# Nanobody mutants against ribosome-binding factor A

Target, bacterial ribosome-binding factor A: MMQYRADRLAHELRNEISYIIARELKDPRVGFATITTARVSPDLRHARVFVSVFGPSEQQKETLAALNRAVGFIRRQLSGRLKLRHCPELQFAFDDSIERGAKMDELLAEVNQEQKAADSAATESDSES

Starting nanobody, numbered sequentially: EVQLVESGGGVVQPGGSLRLSCAASGFIFETFIMSWVRQAPGKGPEWVSAINQYGGRIYYADSVKGRFTISRDNSKNTLYLQMNSLRPEDTALYYCAKPAGNYGRGYFYISSQGTLVTVSS

In silico complex, binder last:
């Protein structure tokens, strides 16, 4: 029962925070951030919100810091949008989970080898020029 | 399961146009930033463009500014790249990419397929 409610709230938080950071939060340091998942404590009082940020490493750290400084604003928006009695405390953290996809740098290295092989197979037309 | 399927590539002459599409499934598309990445023969990967969840923030690499337009249709779970005034140096395999895992370590999900764009006379 409590775990089911925490999971439902986590899904709602993920969706609503995504809206808030994309449309309402005007801090330019929050650039290209994606909320990938959220985890809510069983008592519904605390939430960890995982983010992915596009950009250089230094900009990513600045974005995370900006999000954590904006928790008060985000919680006020959430309270209005979700009509919560008690909006959980929020902490933003980098998402370090590994999904089925691959790390960009490693995957692009593999893709580069595949592209090189494909280009070699197609070089007949290029050799004519 | 997360799927990204690119299409719209082909062979075109310099100055031509192509529109790439990326059909997404297995995640709540509208809550993710999306991007295009390309890899030209013998070169490292290059971020081409990125768009936030609702189109309020857009990034373009300097090499494509003014020629390429990224867009998305969240009702169709689809990402687009309109490529105009194509040049031979735009020849590459193009991938759409979705954030995955820790960005501090550069993690993104892309499909292994991509869509090939060849610009040659």
């Amino acid at each position: 029962m409590m775990q089911y409610r925490a999971d439902r709230l986590a899904h709602e938080l993920r969706n609503e925070i995504s809206y808030i950071i994309a449309r309402e939060l005007k801090d330019p340091r929050v650039g290209f951030a994606t909320i990938t998942t959220a985890r809510v404590s069983p008592d519904l009082r605390h939430a960890r919100v995982f983010v992915s940020v596009f950009g250089p490493s230094e900009q990513q750290k600045e974005t995370l810091a900006a999000l954590n400084r904006a928790v008060g604003f985000i919680r006020r928006q959430l309270s209005g949008r979700l009509k919560l009695r008690h909006c959980p405390e929020l902490q933003f953290a980098f998402d370090d989970s590994i999904e089925r996809g691959a790390k960009m740098d490693e995957l692009l290295a593999e893709v580069n080898q595949e592209q090189k092989a494909a280009d070699s197979a197609a070089t007949e037309s290029d050799s004519e020029s | 399961e997360v799927q990204l399927v690119e299409s719209g590539g082909g062979v075109v002459q310099p100055g031509g146009s192509l529109r790439l599409s990326c059909a997404a499934s297995g995640f709540i598309f509208e809550t993710f930033i999306m991007s295009w990445v390309r890899q030209a023969p013998g070169k490292g990967p290059e971020w081409v463009s990125a768009i936030n969840q609702y189109g309020g923030r857009i990034y373009y690499a300097d090499s494509v500014k003014g020629r390429f337009t990224i867009s998305r249709d969240n009702s169709k779970n689809t990402l687009y790249l309109q490529m105009n005034s194509l040049r031979p140096e735009d020849t590459a395999l193009y991938y759409c990419a979705k954030p995955a895992g820790n960005y501090g370590r550069g993690y993104f999900y892309i499909s292994s397929q991509g869509t090939l764009v060849t610009v040659s006379s």

All structures and binding outcomes here are computer predictions, not measurements.

## Mutant 1

Binder R57, in CDR2, lies against target G31 and F32 and hydrogen-bonds to the target backbone at L25 and G31. Is R to S at position 57 predicted to improve binding, or is it a liability?

Result: It improves predicted binding and is kept. Serine still touches G31 and F32 but loses the hydrogen bonds. The pose shifts: binder N52 now bonds to the target G31 backbone, while binder Q39 leaves target V111 and binder A50 leaves target F32. A smaller side chain may let the loop settle better.

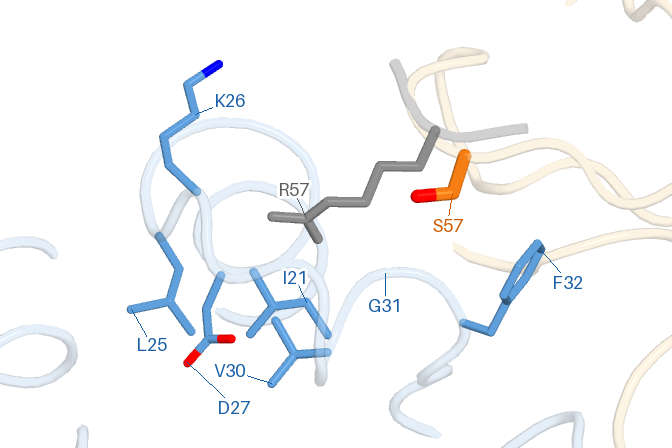
R to S at position 57 near target L25, G31 and F32, with the old side chain gray, the new one orange and target residues blue. Each close-up shows one of several predicted models, with close polar atoms joined by dashes; a bond that most other predictions lack is treated as absent in the text.

## Mutant 2

Binder G101, in CDR3, grazes target D95 and S97. Is G to V at position 101 a predicted upgrade over the best design so far?

Result: No, it is a large predicted downgrade. No reliable pose emerges, so there are no new contacts to interpret. The loop may need glycine's flexibility, which branched valine restricts.

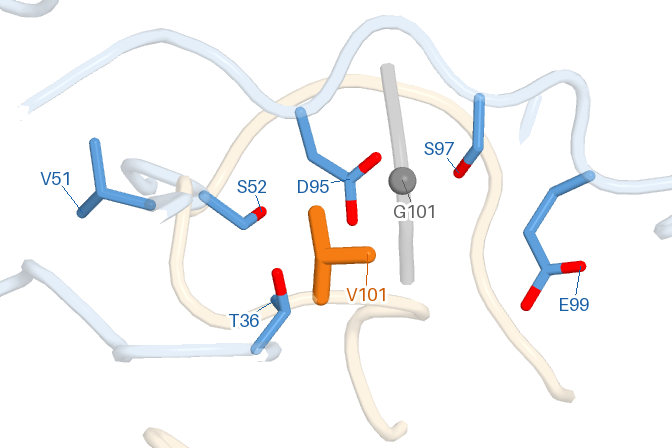
G to V at position 101, overlaid on the earlier pose near target S52, D95 and S97.

## Mutant 3

Binder S57 rests against target G31 and F32. True or false: S to T at position 57 strengthens predicted binding.

Result: False; predicted binding weakens. Threonine touches the same residues, and binder A50 regains target F32 in a shifted pose. These contacts do not explain the loss, though serine's advantage over both arginine and threonine suggests limited room.

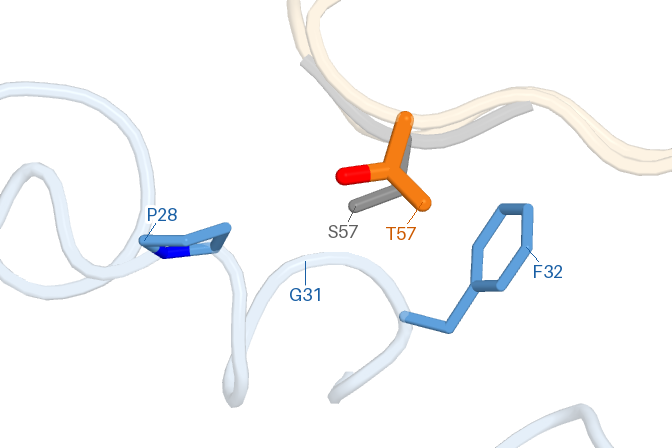
S to T at position 57 beside target G31 and F32, with the old binder overlaid on the new pose.

## Mutant 4

Binder G101 makes only glancing contact with target D95 and S97. Predict the consequence of G to H at position 101 for target engagement.

Result: Weaker engagement is expected. Histidine merely brushes target T36, the pose moves, and binder N102 loses its backbone hydrogen bond with target D95. As with valine, a side chain here probably disturbs the loop's shape.

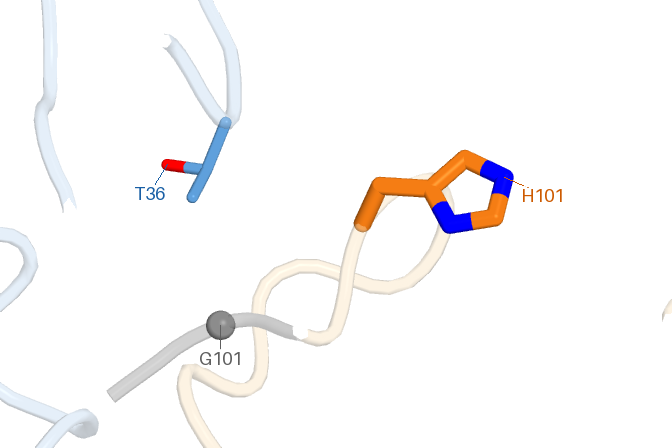
G to H at position 101 near target T36, with the old binder overlaid on the new pose.

## Mutant 5

Binder N52, in CDR2, hydrogen-bonds to the backbone of target G31. Assess whether N to H at position 52 is likely to raise or lower predicted affinity.

Result: Predicted affinity falls sharply, and the mutant cannot be placed with confidence. A bulkier ring may be unable to reproduce the amide's bonding geometry.

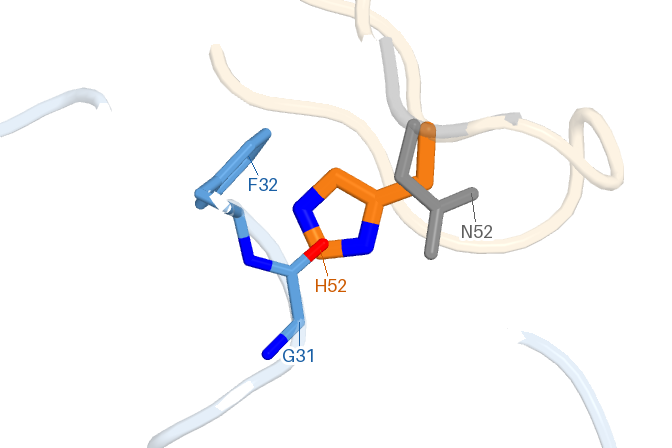
N to H at position 52, overlaid on the earlier pose beside target G31 and F32.

## Mutant 6

Binder N102, in CDR3, pairs backbone to backbone with target D95. Is the mutant with N to L at position 102 predicted to bind more strongly?

Result: No, it is modelled as a weaker binder. Leucine pairs with the backbone of target S97 instead and touches target I98. Binder K98 gains a salt bridge with target E99, and binder A50 meets target F32. These additions may not repay the altered backbone pairing.

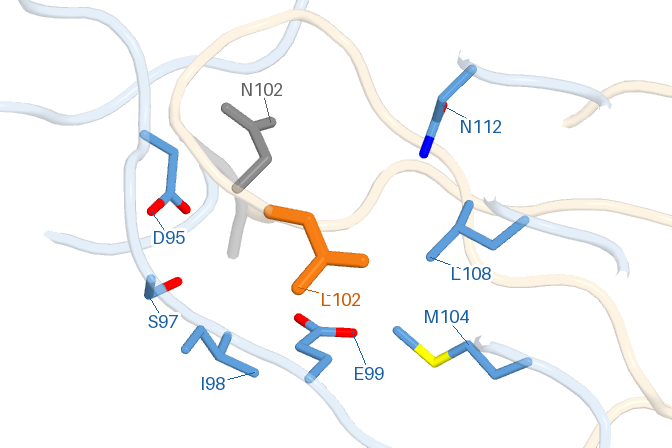
N to L at position 102 near target D95, S97, I98 and E99.

## Mutant 7

Binder P99, early in CDR3, sits against target T34. Does P to Q at position 99 improve computed binding, or is it a liability?

Result: It is a predicted liability. In a shifted pose, glutamine touches and hydrogen-bonds to target T34 and S52, including the S52 backbone. Proline's rigidity may be worth more than these bonds, which must compete with water.

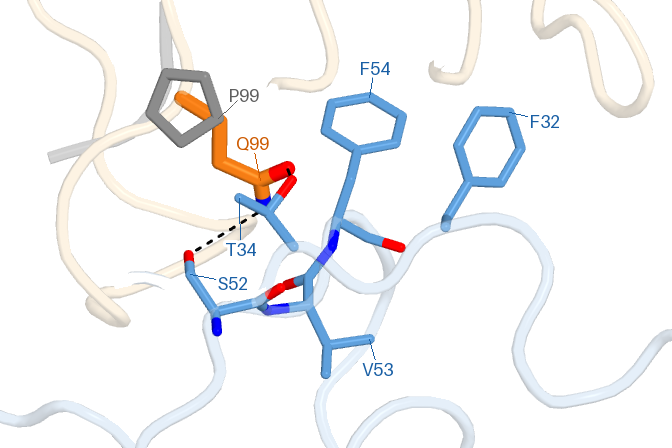
P to Q at position 99 near target T34 and S52, with the old binder overlaid on the new pose.

## Mutant 8

Binder A50, just before CDR2, touches target F54. Is A to W at position 50 a predicted upgrade over the best design so far?

Result: No, it is a severe predicted downgrade, with no dependable pose. Tryptophan is probably too large for the space beside the target's aromatic rings.

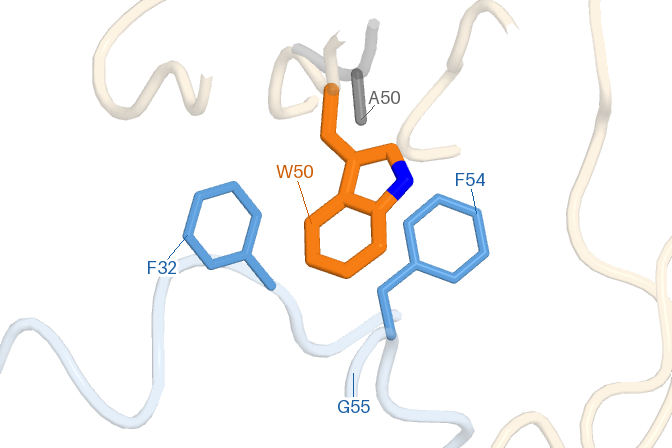
A to W at position 50 beside target F32, F54 and G55.

## Mutant 9

Binder F32, in CDR1, lies against target R14 and T34. True or false: F to Y at position 32 strengthens modelled binding.

Result: True, modelled binding improves, and the mutation joins binder S57. Tyrosine keeps the same partners as the pose adjusts, so the contacts alone do not explain the gain. Its hydroxyl may suit these polar neighbors.

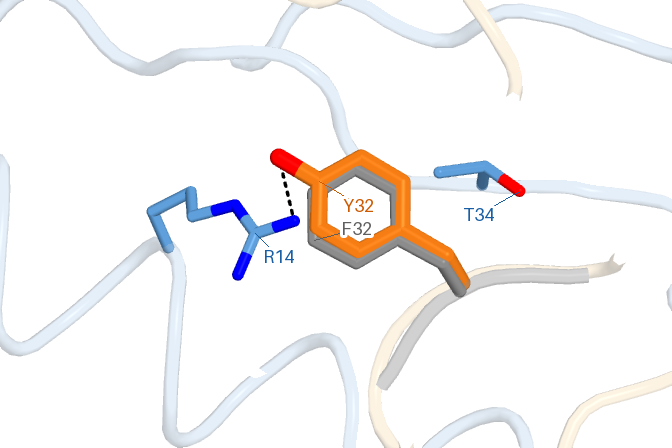
F to Y at position 32 beside target R14 and T34, with the old binder overlaid on the new pose.

## Mutant 10

Binder A50 offers only a methyl group to target F54. Predict the consequence of A to I at position 50 for target engagement.

Result: Engagement is predicted to weaken. Isoleucine reaches both target F32 and F54, and binder F108 meets target L108. However, the pose shifts and binder N52 loses its bond to target G31. Extra bulk may displace CDR2, a milder version of tryptophan's likely problem.

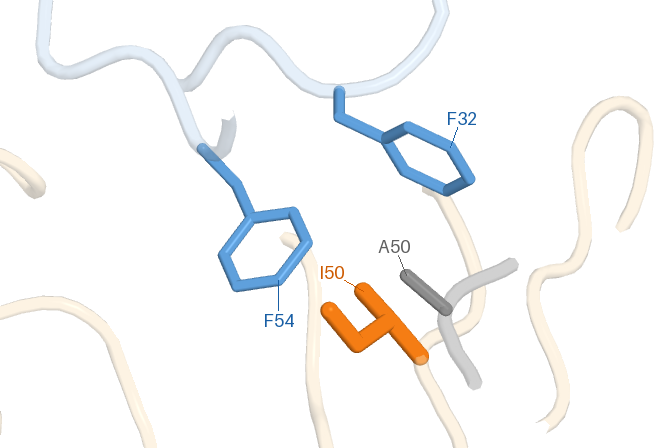
A to I at position 50 beside target F32 and F54.

## Mutant 11

Binder Y59, just after CDR2, leans on target F32 and F54. Assess whether the mutant with Y to E at position 59 is likely to gain or lose computed affinity.

Result: It is expected to lose a great deal, and no trustworthy pose results. Glutamate removes an aromatic ring and would bring a charge to a hydrophobic patch, both plausibly costly.

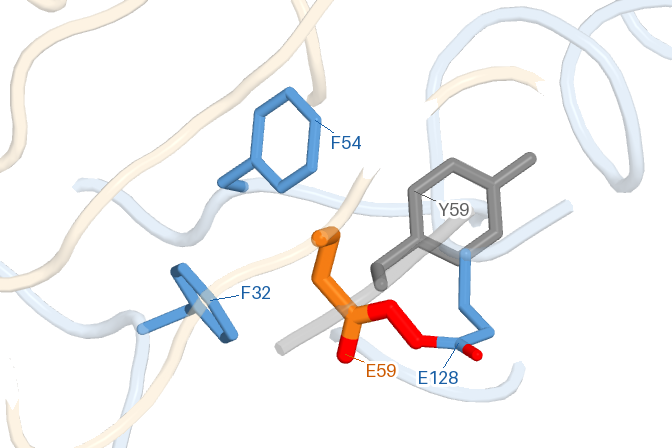
Y to E at position 59 with target F32, F54 and E128.

## Mutant 12

Binder T31, in CDR1, hydrogen-bonds to target R14 and touches S18 on the same target helix. Does T to N at position 31 make a stronger predicted binder?

Result: No, it is predicted to be far weaker, and its placement is uncertain. Asparagine is also polar, but probably cannot match the fit of threonine's hydroxyl and methyl groups.

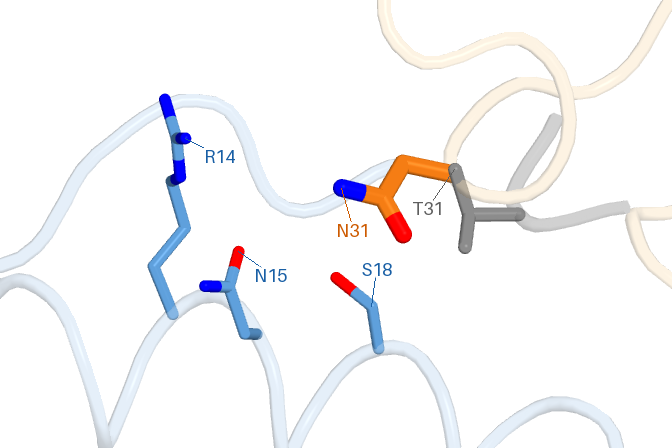
T to N at position 31 beside target R14, N15 and S18.

## Mutant 13

Binder I58, at the end of CDR2, only skims target F32. Does I to L at position 58 improve predicted binding, or is it a liability?

Result: It is a computed liability. Leucine also skims F32, while the pose shifts and binder P45 reaches target V111. The contacts offer no explanation, although isoleucine may better support the binder's own strand.

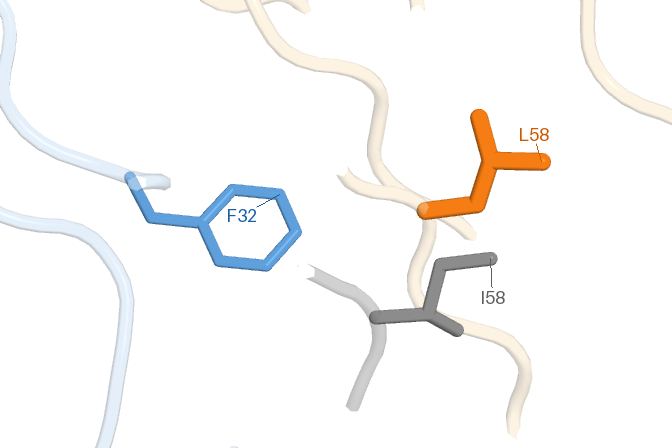
I to L at position 58 near target F32.

## Mutant 14

Binder I33, in CDR1, contacts target F32 and F54, and its backbone hydrogen-bonds to target T34. Is I to V at position 33 a predicted upgrade over the best design so far?

Result: Yes, it is a predicted upgrade, carried forward with binder S57 and Y32. Valine keeps target F32 and the T34 bond but gives up F54 as the pose shifts. Trimming a carbon may ease crowding while preserving the branched shape.

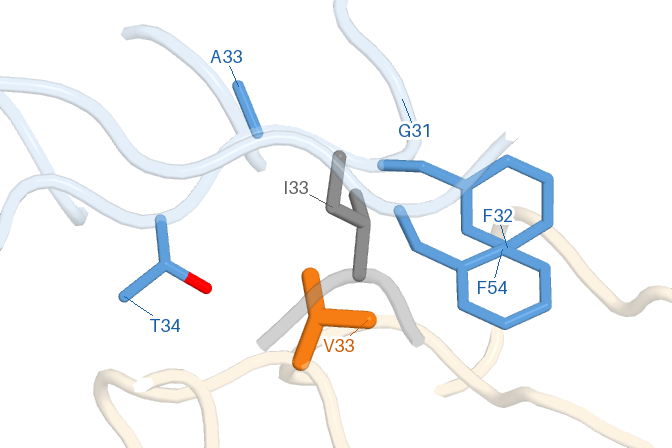
I to V at position 33 near target F32, T34 and F54.

## Mutant 15

With binder Y32 and V33 in place, binder N52 still bonds to the target G31 backbone. True or false: N to H at position 52 strengthens predicted binding in this setting.

Result: False; predicted binding weakens, though less drastically than before. Histidine touches target A22 and G31 without the hydrogen bond. In the shifted pose, binder E30 and T31 reach target Y19, but binder Y32 loses a hydrogen bond to target R14 and binder F108 leaves target F54. Again, the ring seems a poor substitute for the amide.

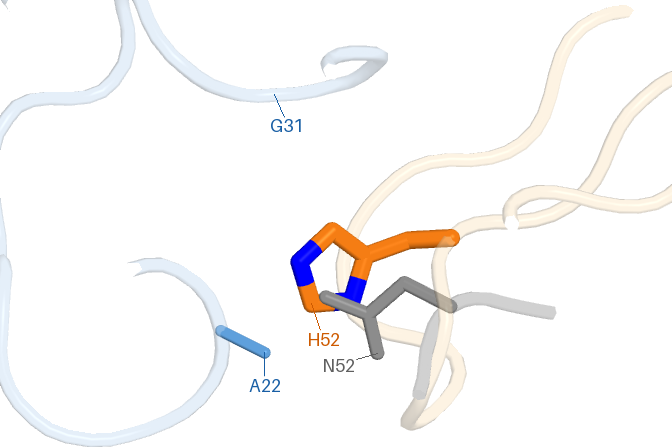
N to H at position 52 beside target A22 and G31.

## Mutant 16

Binder A100, in CDR3, has no consistent contact with the target. Is the mutant with A to Y at position 100 a stronger predicted binder?

Result: No, it is predicted to bind about as well, and alanine stays. The pose shifts, with tyrosine touching target M104 and hydrogen-bonding to target D105. The cost of rearranging may cancel these gains.

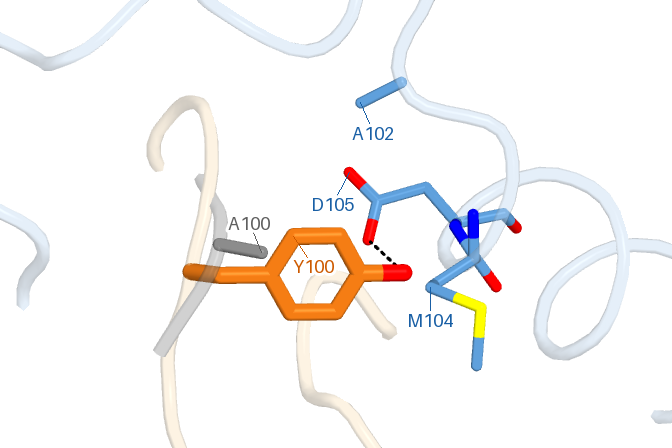
A to Y at position 100 near target A102, M104 and D105.

## What this target wants

The best design overall combines R to S at position 57, F to Y at position 32 and I to V at position 33. It has a confidently modelled interface and is predicted to bind far better than the start.

Final sequence: EVQLVESGGGVVQPGGSLRLSCAASGFIFETYVMSWVRQAPGKGPEWVSAINQYGGSIYYADSVKGRFTISRDNSKNTLYLQMNSLRPEDTALYYCAKPAGNYGRGYFYISSQGTLVTVSS

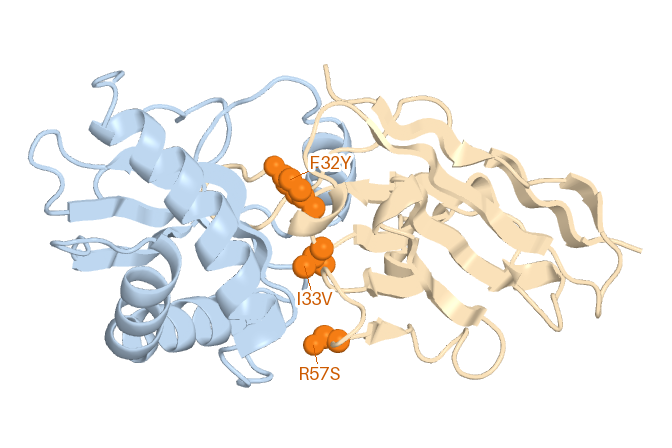
The whole final complex, with the target pale blue, the binder pale orange and binder Y32, V33 and S57 as orange spheres.

The predictions favor covering the target's hydrophobic F32 and F54 with the binder's aromatic W47, Y59 and F108 and its compact V33 and A50. Beside target G31, they favor a small serine at binder position 57 and a hydrogen-bonding asparagine at 52. Target R14 is best served by the hydroxyl-bearing binder T31 and Y32. In the binder's CDR3, they favor keeping P99, G101 and N102, probably for loop shape, although binder G104 supplies the backbone bond to target D95 in the final model.

The predictions disfavor bulk at binder position 50, histidine at 52, asparagine at 31, leucine at 58, a negative charge replacing the ring at 59, and valine or histidine at 101. Overall, they appear to reward side chains that fit the available space more than those that simply add contacts.